# Fitting a minibinder to a chagasin domain

The surface this binder covers is an exposed β-strand and its neighbouring loop on a Clostridium protein containing a proteinase inhibitor I42 (chagasin) domain.

Target sequence: MTYEYDNFKSNAIVLGHKIINLIPINENMIIELTESPATGYCWYYTTSDPSIVLLEEKKVFNFNKPNILGGSNQIIWKFKSLNLGECKITFSYYKSWKRESCSLDEFTYIIKVE

Starting minibinder, 72 residues: NEPLVFIRYLPPGPDGSRRYIVSVDDERVEATKEELRAGLRAALRIGVSDPSEPARFFRAFIRAVKRRQARQ

Backbone model:
Amino acid sequence: MTYEYDNFKSNAIVLGHKIINLIPINENMIIELTESPATGYCWYYTTSDPSIVLLEEKKVFNFNKPNILGGSNQIIWKFKSLNLGECKITFSYYKSWKRESCSLDEFTYIIKVE
Amino acid sequence: NEPLVFIRYLPPGPDGSRRYIVSVDDERVEATKEELRAGLRAALRIGVSDPSEPARFFRAFIRAVKRRQARQ
């Protein structure tokens, strides 16, 4: 793990999927996923209500050795809880030239800001 | 219907540390980050690893955290 990777995650709430996240207002929240760029598949997300939870920053971290082909990236999305209410964030893994309906994987994060 | 798992992220205390409430049905635990991390290690040792059944994992997790708290 690099110094930048640890700093980017510091002081942020790590959201869980398959559970209901009960979050105070004005908090930083992170979601971390793995992506294999050689495959052409990327993670895309939607929010049910960007007025409640909004993306602040996305960073990509590559920990592969220089001589490895087909390695993976760690992608971190940092969101902010802006207003009280419920929001879902849905991540879908599909190729950039295809639609979400062709996704290989999907994650939904349920957030209730209280 | 699957039981719902809730994680409540409490505001930081006066010392800046954050506490968490993890609950499944009638089971719940309030813990620090260190207590949760220790309970996670204990729950993983008993082999609860089915990601399709989060309630079963979190019940084992809650119980592991409670056992560590009781040893204090």

The binder's first strand pairs with the target's through backbone hydrogen bonds from Val5, Ile7 and Tyr9 to target Ile20 and Leu22. Every structure and binding change here is a computational prediction, not an observation. Substitutions are always in the binder, and the starting sequence is the first running best.

## Design 1

What happens when I7V+Y9A shortens two side chains on the pairing strand?

Prediction: The design comes out far behind. Ile7 originally rests against target Ile19, while Tyr9 meets target Ile13, Asn21 and Ile23. The variant cannot be placed reliably, and neither substitution can be singled out.

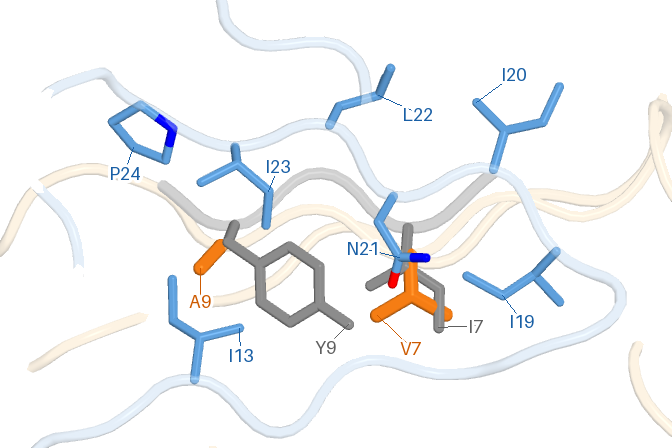
I7V+Y9A laid onto the earlier pose near target Ile13, Ile19 and Asn21, with old side chains gray, new ones orange and target residues blue. Throughout, dashed lines are the polar contacts of just the one model drawn; the discussion ignores those that don't recur across predictions.

## Design 2

How does V5E+S52D fare, adding acids to the first strand and second helix?

Prediction: The predicted effect is negative. Val5 lies against target Ile19, and Ser52 grazes target Lys18. A carboxylate may suit the nonpolar isoleucine poorly, but the substitutions come together and the new pose is uncertain.

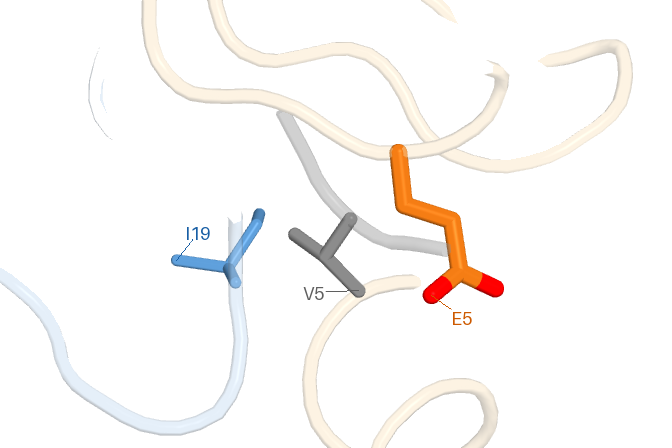
V5E beside target Ile19.

## Design 3

What does F6A+I7M do in the middle of the strand?

Prediction: It is predicted to be deleterious. Alanine removes the ring covering target Ile20 and Leu22, and flexible methionine replaces a branched neighbour of target Ile19. Either could loosen the fit, though no dependable pose shows how.

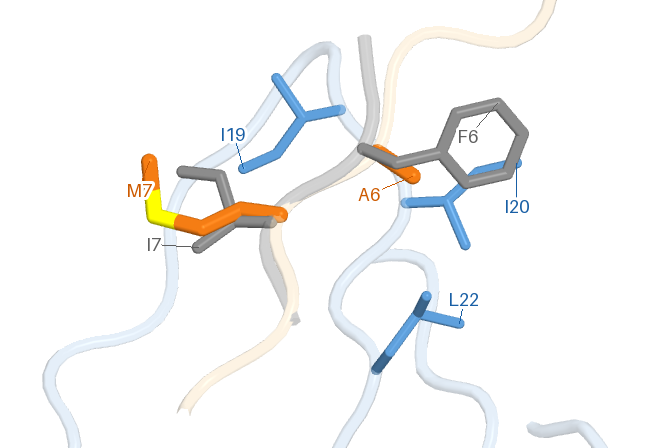
F6A+I7M with target Ile19, Ile20 and Leu22.

## Design 4

What if Y9M+P51Y takes a tyrosine from the strand and puts one in the second helix?

Prediction: The effect is strongly negative. Methionine lacks the hydroxyl for Tyr9's hydrogen bonds to target Asn21 and Val14, and Pro51 originally makes a backbone hydrogen bond to target Lys18. The new contacts are unresolved.

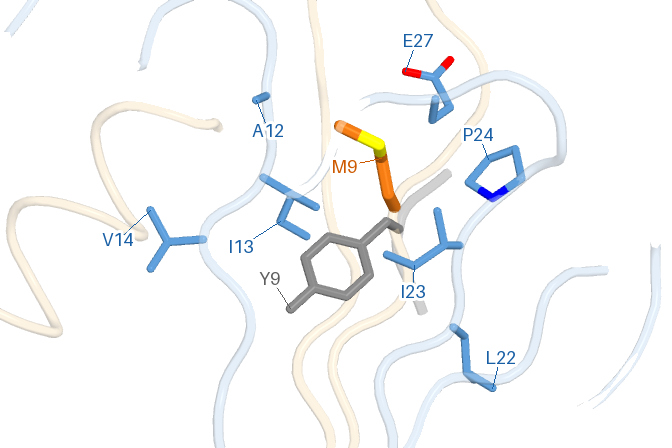
Y9M near target Ile13, Val14 and Ile23.

## Design 5

And with a different helix partner, Y9M+P54W?

Prediction: This design also falls far behind. Bulky tryptophan replaces a compact proline lying against target Lys18, and no reliable placement emerges. Y9M is shared with the previous design, which suggests a role without isolating it.

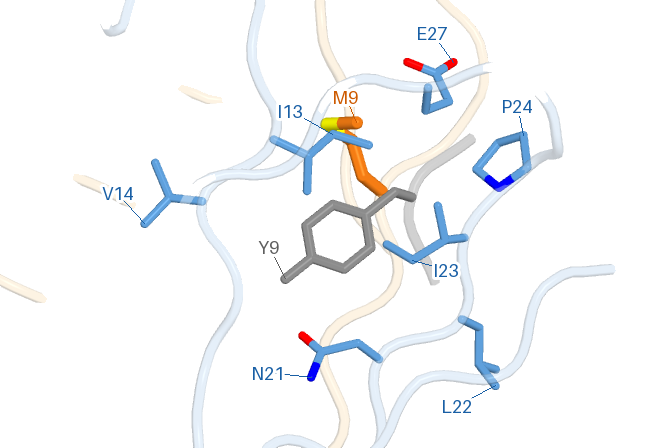
Y9M laid onto the earlier pose near target Ile13, Asn21 and Ile23.

## Design 6

What comes of larger rings in strand and helix, F6W+P51Y?

Prediction: The pair is predicted to be deleterious. It alters Phe6, over target Ile20 and Leu22, and Pro51, beside target Lys18. Crowding or lost rigidity is conceivable, but the pose is too uncertain to tell.

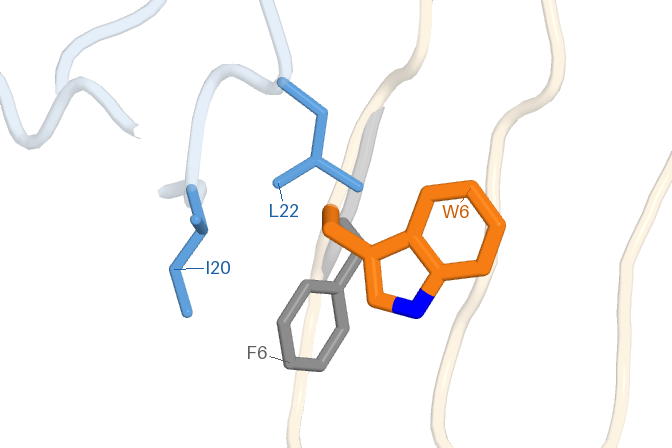
F6W with target Ile20 and Leu22.

## Design 7

How does the strand respond to V5Y alone?

Prediction: It comes out behind, so the start remains the running best. The new arrangement is unclear. Valine favors strands, and its compact shape may fit beside target Ile19 better than either tyrosine or glutamate.

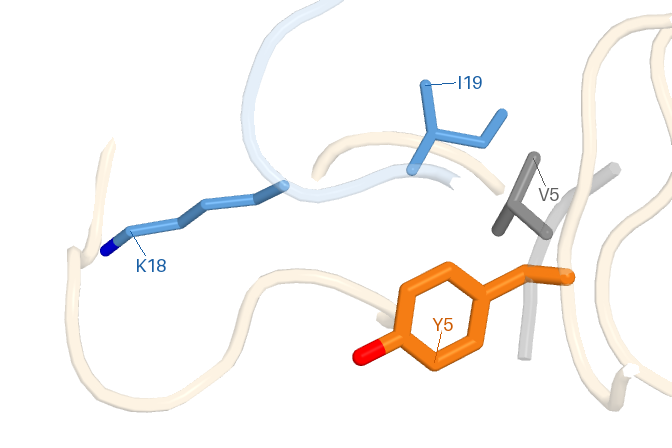
V5Y near target Lys18 and Ile19.

## Design 8

What if V48P+P54I adds a proline to a loop and removes one from the second helix?

Prediction: The design comes out ahead and becomes the running best. Ile54 keeps the contact with target Lys18, which Pro48 now brushes; Val48 had no steady partner.

The binder also shifts. Pro3 replaces Leu4 against target Ile20, Pro51 loses its hydrogen bond, and Leu40 and Leu44 reach target Gly16 and His17, respectively. Engaging the first helix may explain the gain, which belongs to the pair.

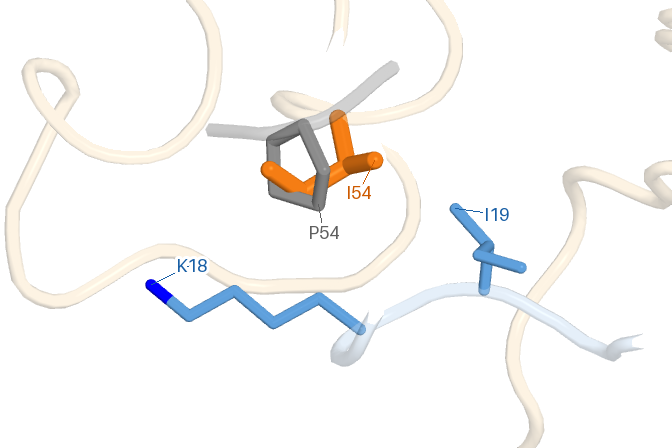
P54I near target Lys18 and Ile19.

## Design 9

What does the added bulk of I7W do to the strand?

Prediction: Its effect is negative. Tryptophan retains isoleucine's backbone bonds and contact with target Ile19, but Pro3 leaves target Ile20 and Leu40 leaves target Gly16. Accommodating the ring may disturb the fit elsewhere.

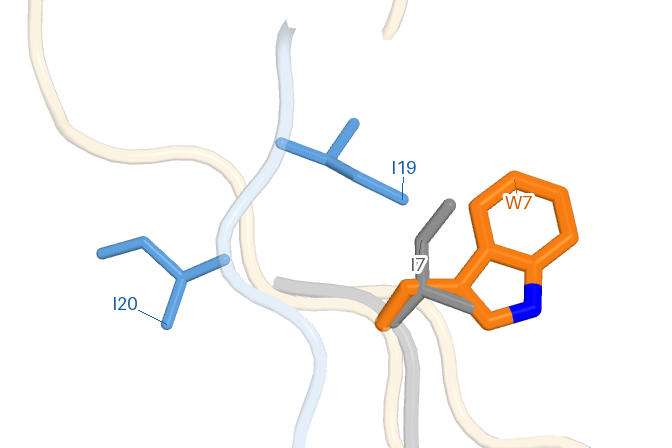
I7W with target Ile19 and Ile20.

## Design 10

How about P3E+V5I, where the opening loop enters the strand?

Prediction: This pair trails the running best. Ile5 preserves valine's contacts, whereas Glu3 gives up proline's contacts with target Ile19, Ile20 and Ile110. That nonpolar loss may outweigh a new backbone hydrogen bond from Ile46 to target Lys18, although neither substitution is isolated.

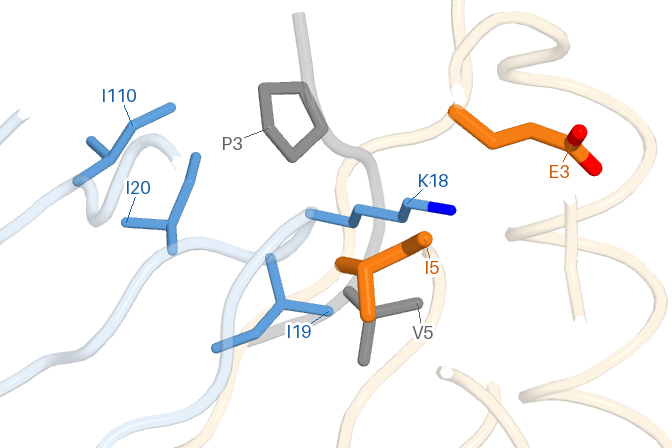
P3E+V5I near target Ile19, Ile20 and Ile110.

## Design 11

What does Y9A do by itself on the running best?

Prediction: It comes out far ahead and is carried forward. Alanine keeps the backbone bond to target Leu22 and the contact with target Ile13, surrendering tyrosine's other interactions.

Those losses do not explain a gain. Perhaps the ring fits awkwardly in the shifted pose. Design 1 combines Y9A with I7V on the starting sequence, so context appears to matter.

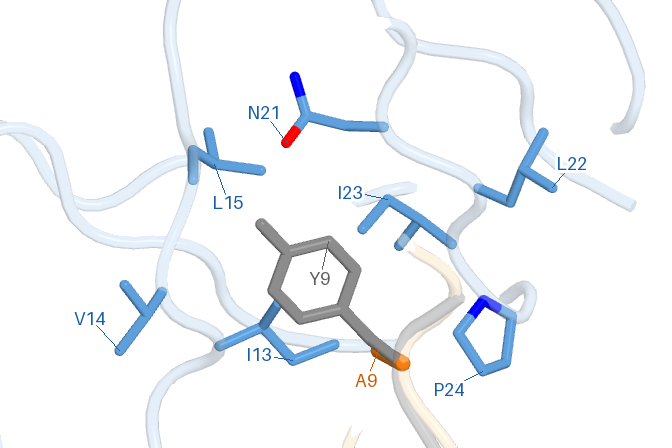
Y9A near target Ile13, Asn21 and Leu22.

## Design 12

What follows from F6E+I21L, one substitution in each binder strand?

Prediction: The pair is predicted to be neutral and is not kept. Glu6 still lies against target Ile20 and Leu22, plausibly through its methylene groups, and binder position 21 stays out of steady contact. New interactions from Tyr20 and Lys33 may offset Ile54's separation from target Lys18.

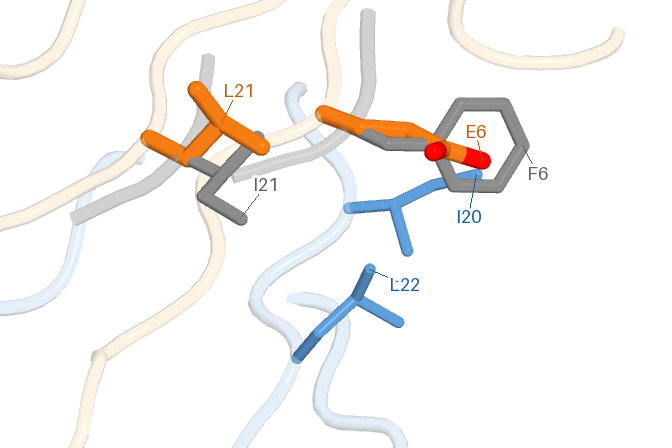
F6E+I21L with target Ile20 and Leu22.

## Design 13

How does K33D+A43H play out in the first helix?

Prediction: The effect is positive, giving a new running best. Unlike alanine, His43 rests against target His17 and makes a backbone hydrogen bond to it. Asp33 only skims target Ala12, whereas Lys33 lay against target Val14.

Leu36 now meets that valine, and Arg37 bonds to the backbone of target Lys9 and Ala12, while Pro3 disengages. Together the substitutions seem to seat the helix better along the target loop.

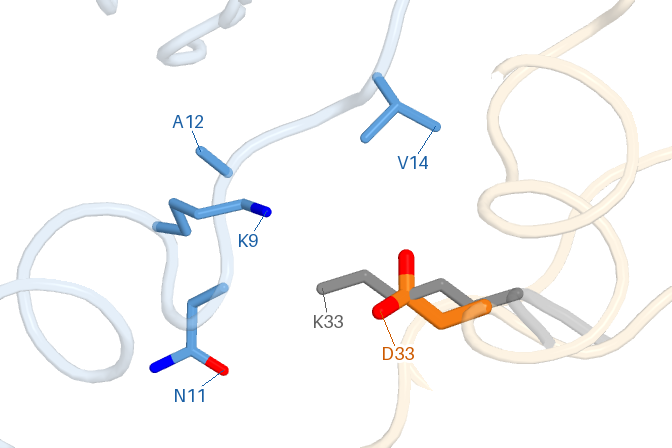
K33D near target Lys9, Ala12 and Val14.

## Design 14

What happens when R8D reverses a charge on the first strand?

Prediction: The substitution is predicted to be deleterious. Contact with target Leu22 survives, but arginine's salt bridge to target Glu114 gives way to neighbouring negative charges. Repulsion in place of attraction is the likely cost.

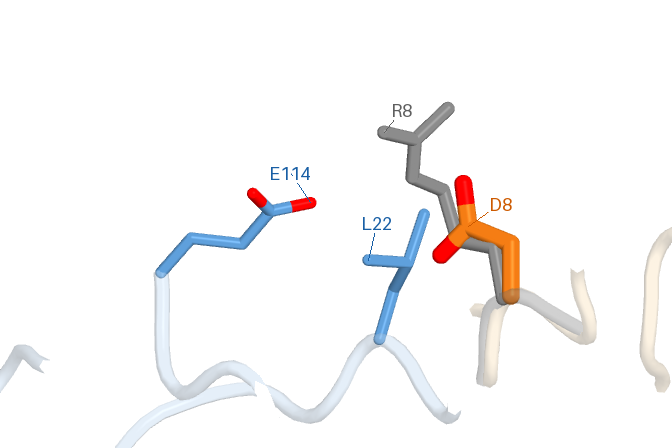
R8D with target Leu22 and Glu114.

## Design 15

Does exchanging rings in the first helix, H43Y, matter?

Prediction: The design comes out about level, so His43 stays. Tyrosine also lies against target His17 and hydrogen-bonds to its backbone, though Leu44 loses target Leu33. Either polar ring appears to serve.

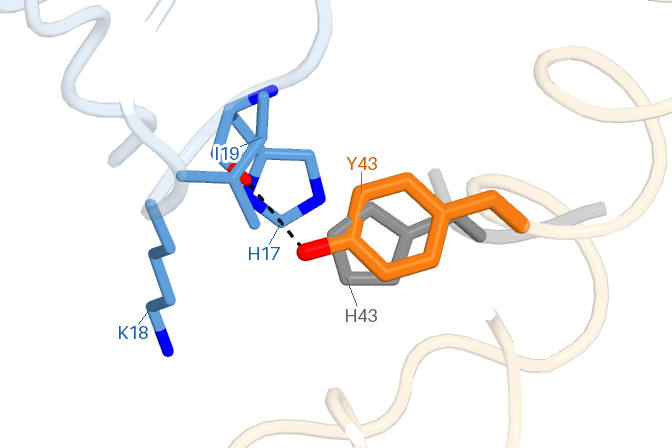
H43Y near target His17, Lys18 and Ile19.

## Design 16

What if R37W trades a charge on that helix for aromatic surface?

Prediction: It comes out behind. Tryptophan touches target Lys9, Val14 and Ile30 and removes a like-charge encounter with that lysine. However, arginine's hydrogen bonds disappear, and Tyr20, Leu36 and Leu40 lose contacts with the target loop. These interactions seem worth more than the added surface.

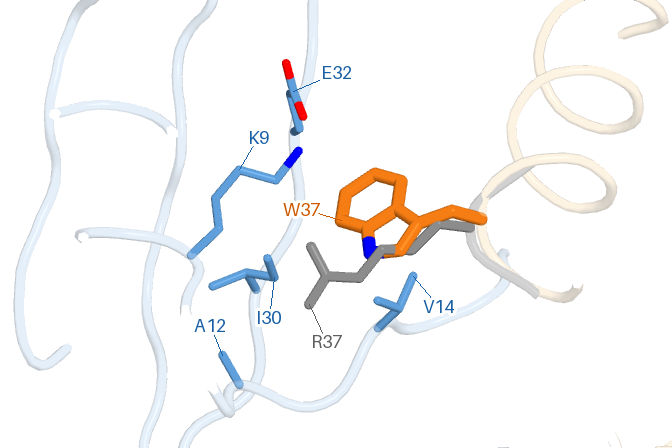
R37W among target Lys9, Val14 and Ile30.

## Design 17

How does R8V+H43P fare, changing strand and helix together?

Prediction: The pair is predicted to be strongly deleterious. Val8 still meets target Leu22 but cannot form the salt bridge to target Glu114. Pro43 loses target His17 and, lacking an amide hydrogen, may distort the helix. Contacts with target Val14 and Leu15 are also lost; either substitution could contribute.

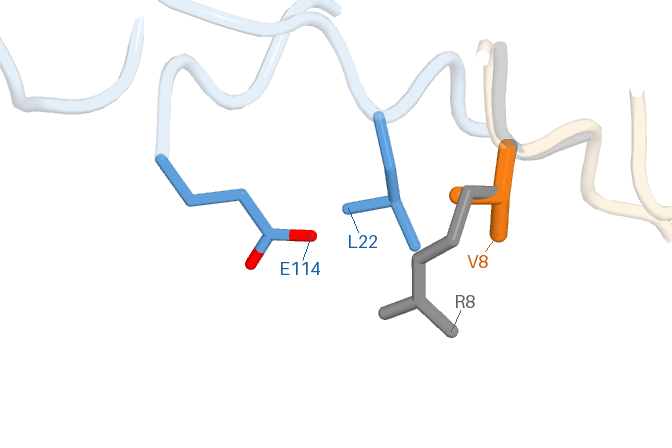
R8V with target Leu22 and Glu114.

## Design 18

What does H43Y+L44E do, placing an acid next to the exchanged ring?

Prediction: The effect is roughly neutral, and the running best stands. Tyr43 engages target His17 as before. Glu44 abandons leucine's contacts with target Leu33 and Phe107 and merely grazes target His17, Glu32 and Tyr109. Since H43Y alone is also neutral, leucine's contacts appear dispensable here.

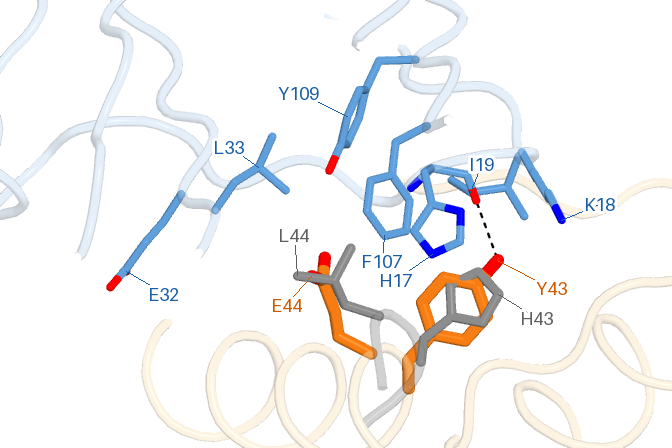
H43Y+L44E near target His17, Leu33 and Phe107.

## What this target wants

The overall best is design 13, which carries Y9A+K33D+A43H+V48P+P54I. It comes out far ahead of the start in the prediction, with a confidently modelled interface.

Final sequence: NEPLVFIRALPPGPDGSRRYIVSVDDERVEATDEELRAGLRAHLRIGPSDPSEIARFFRAFIRAVKRRQARQ

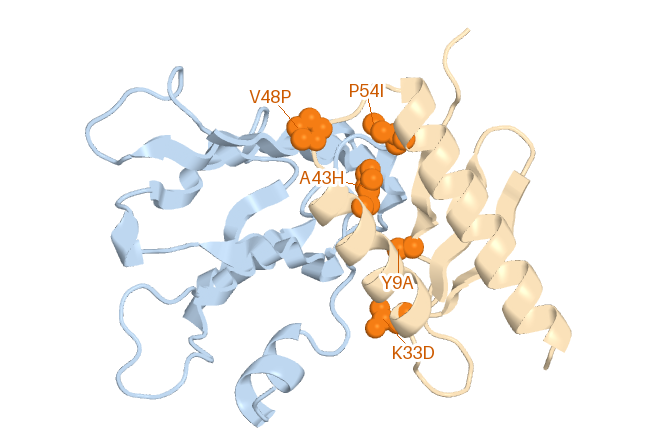
The whole final complex, with the target pale blue, the binder pale orange and side chains that differ from the start as orange spheres.

The predictions favor a binder strand, positions 5 to 9, paired with the backbone of target Ile20 and Leu22. They prefer branched, nonpolar Val5 and Ile7 against target Ile19, positive Arg8 facing target Glu114 and, in the shifted pose, small Ala9.

Along the target loop, they favor hydrogen bond donation from Arg37, flanked by nonpolar Leu36 and Leu40, and accept histidine or tyrosine at binder position 43. Ile54 and Phe58 cover target Lys18 and Ile19, while Arg18 and Tyr20 add polar links to target Glu27 and Val14. Binder positions 6 and 44 tolerate glutamate in the combinations tried.

The predictions argue against large aromatics at binder positions 5, 7 and 37, an acid at 8 and, less certainly because it is never tried alone, proline at 43.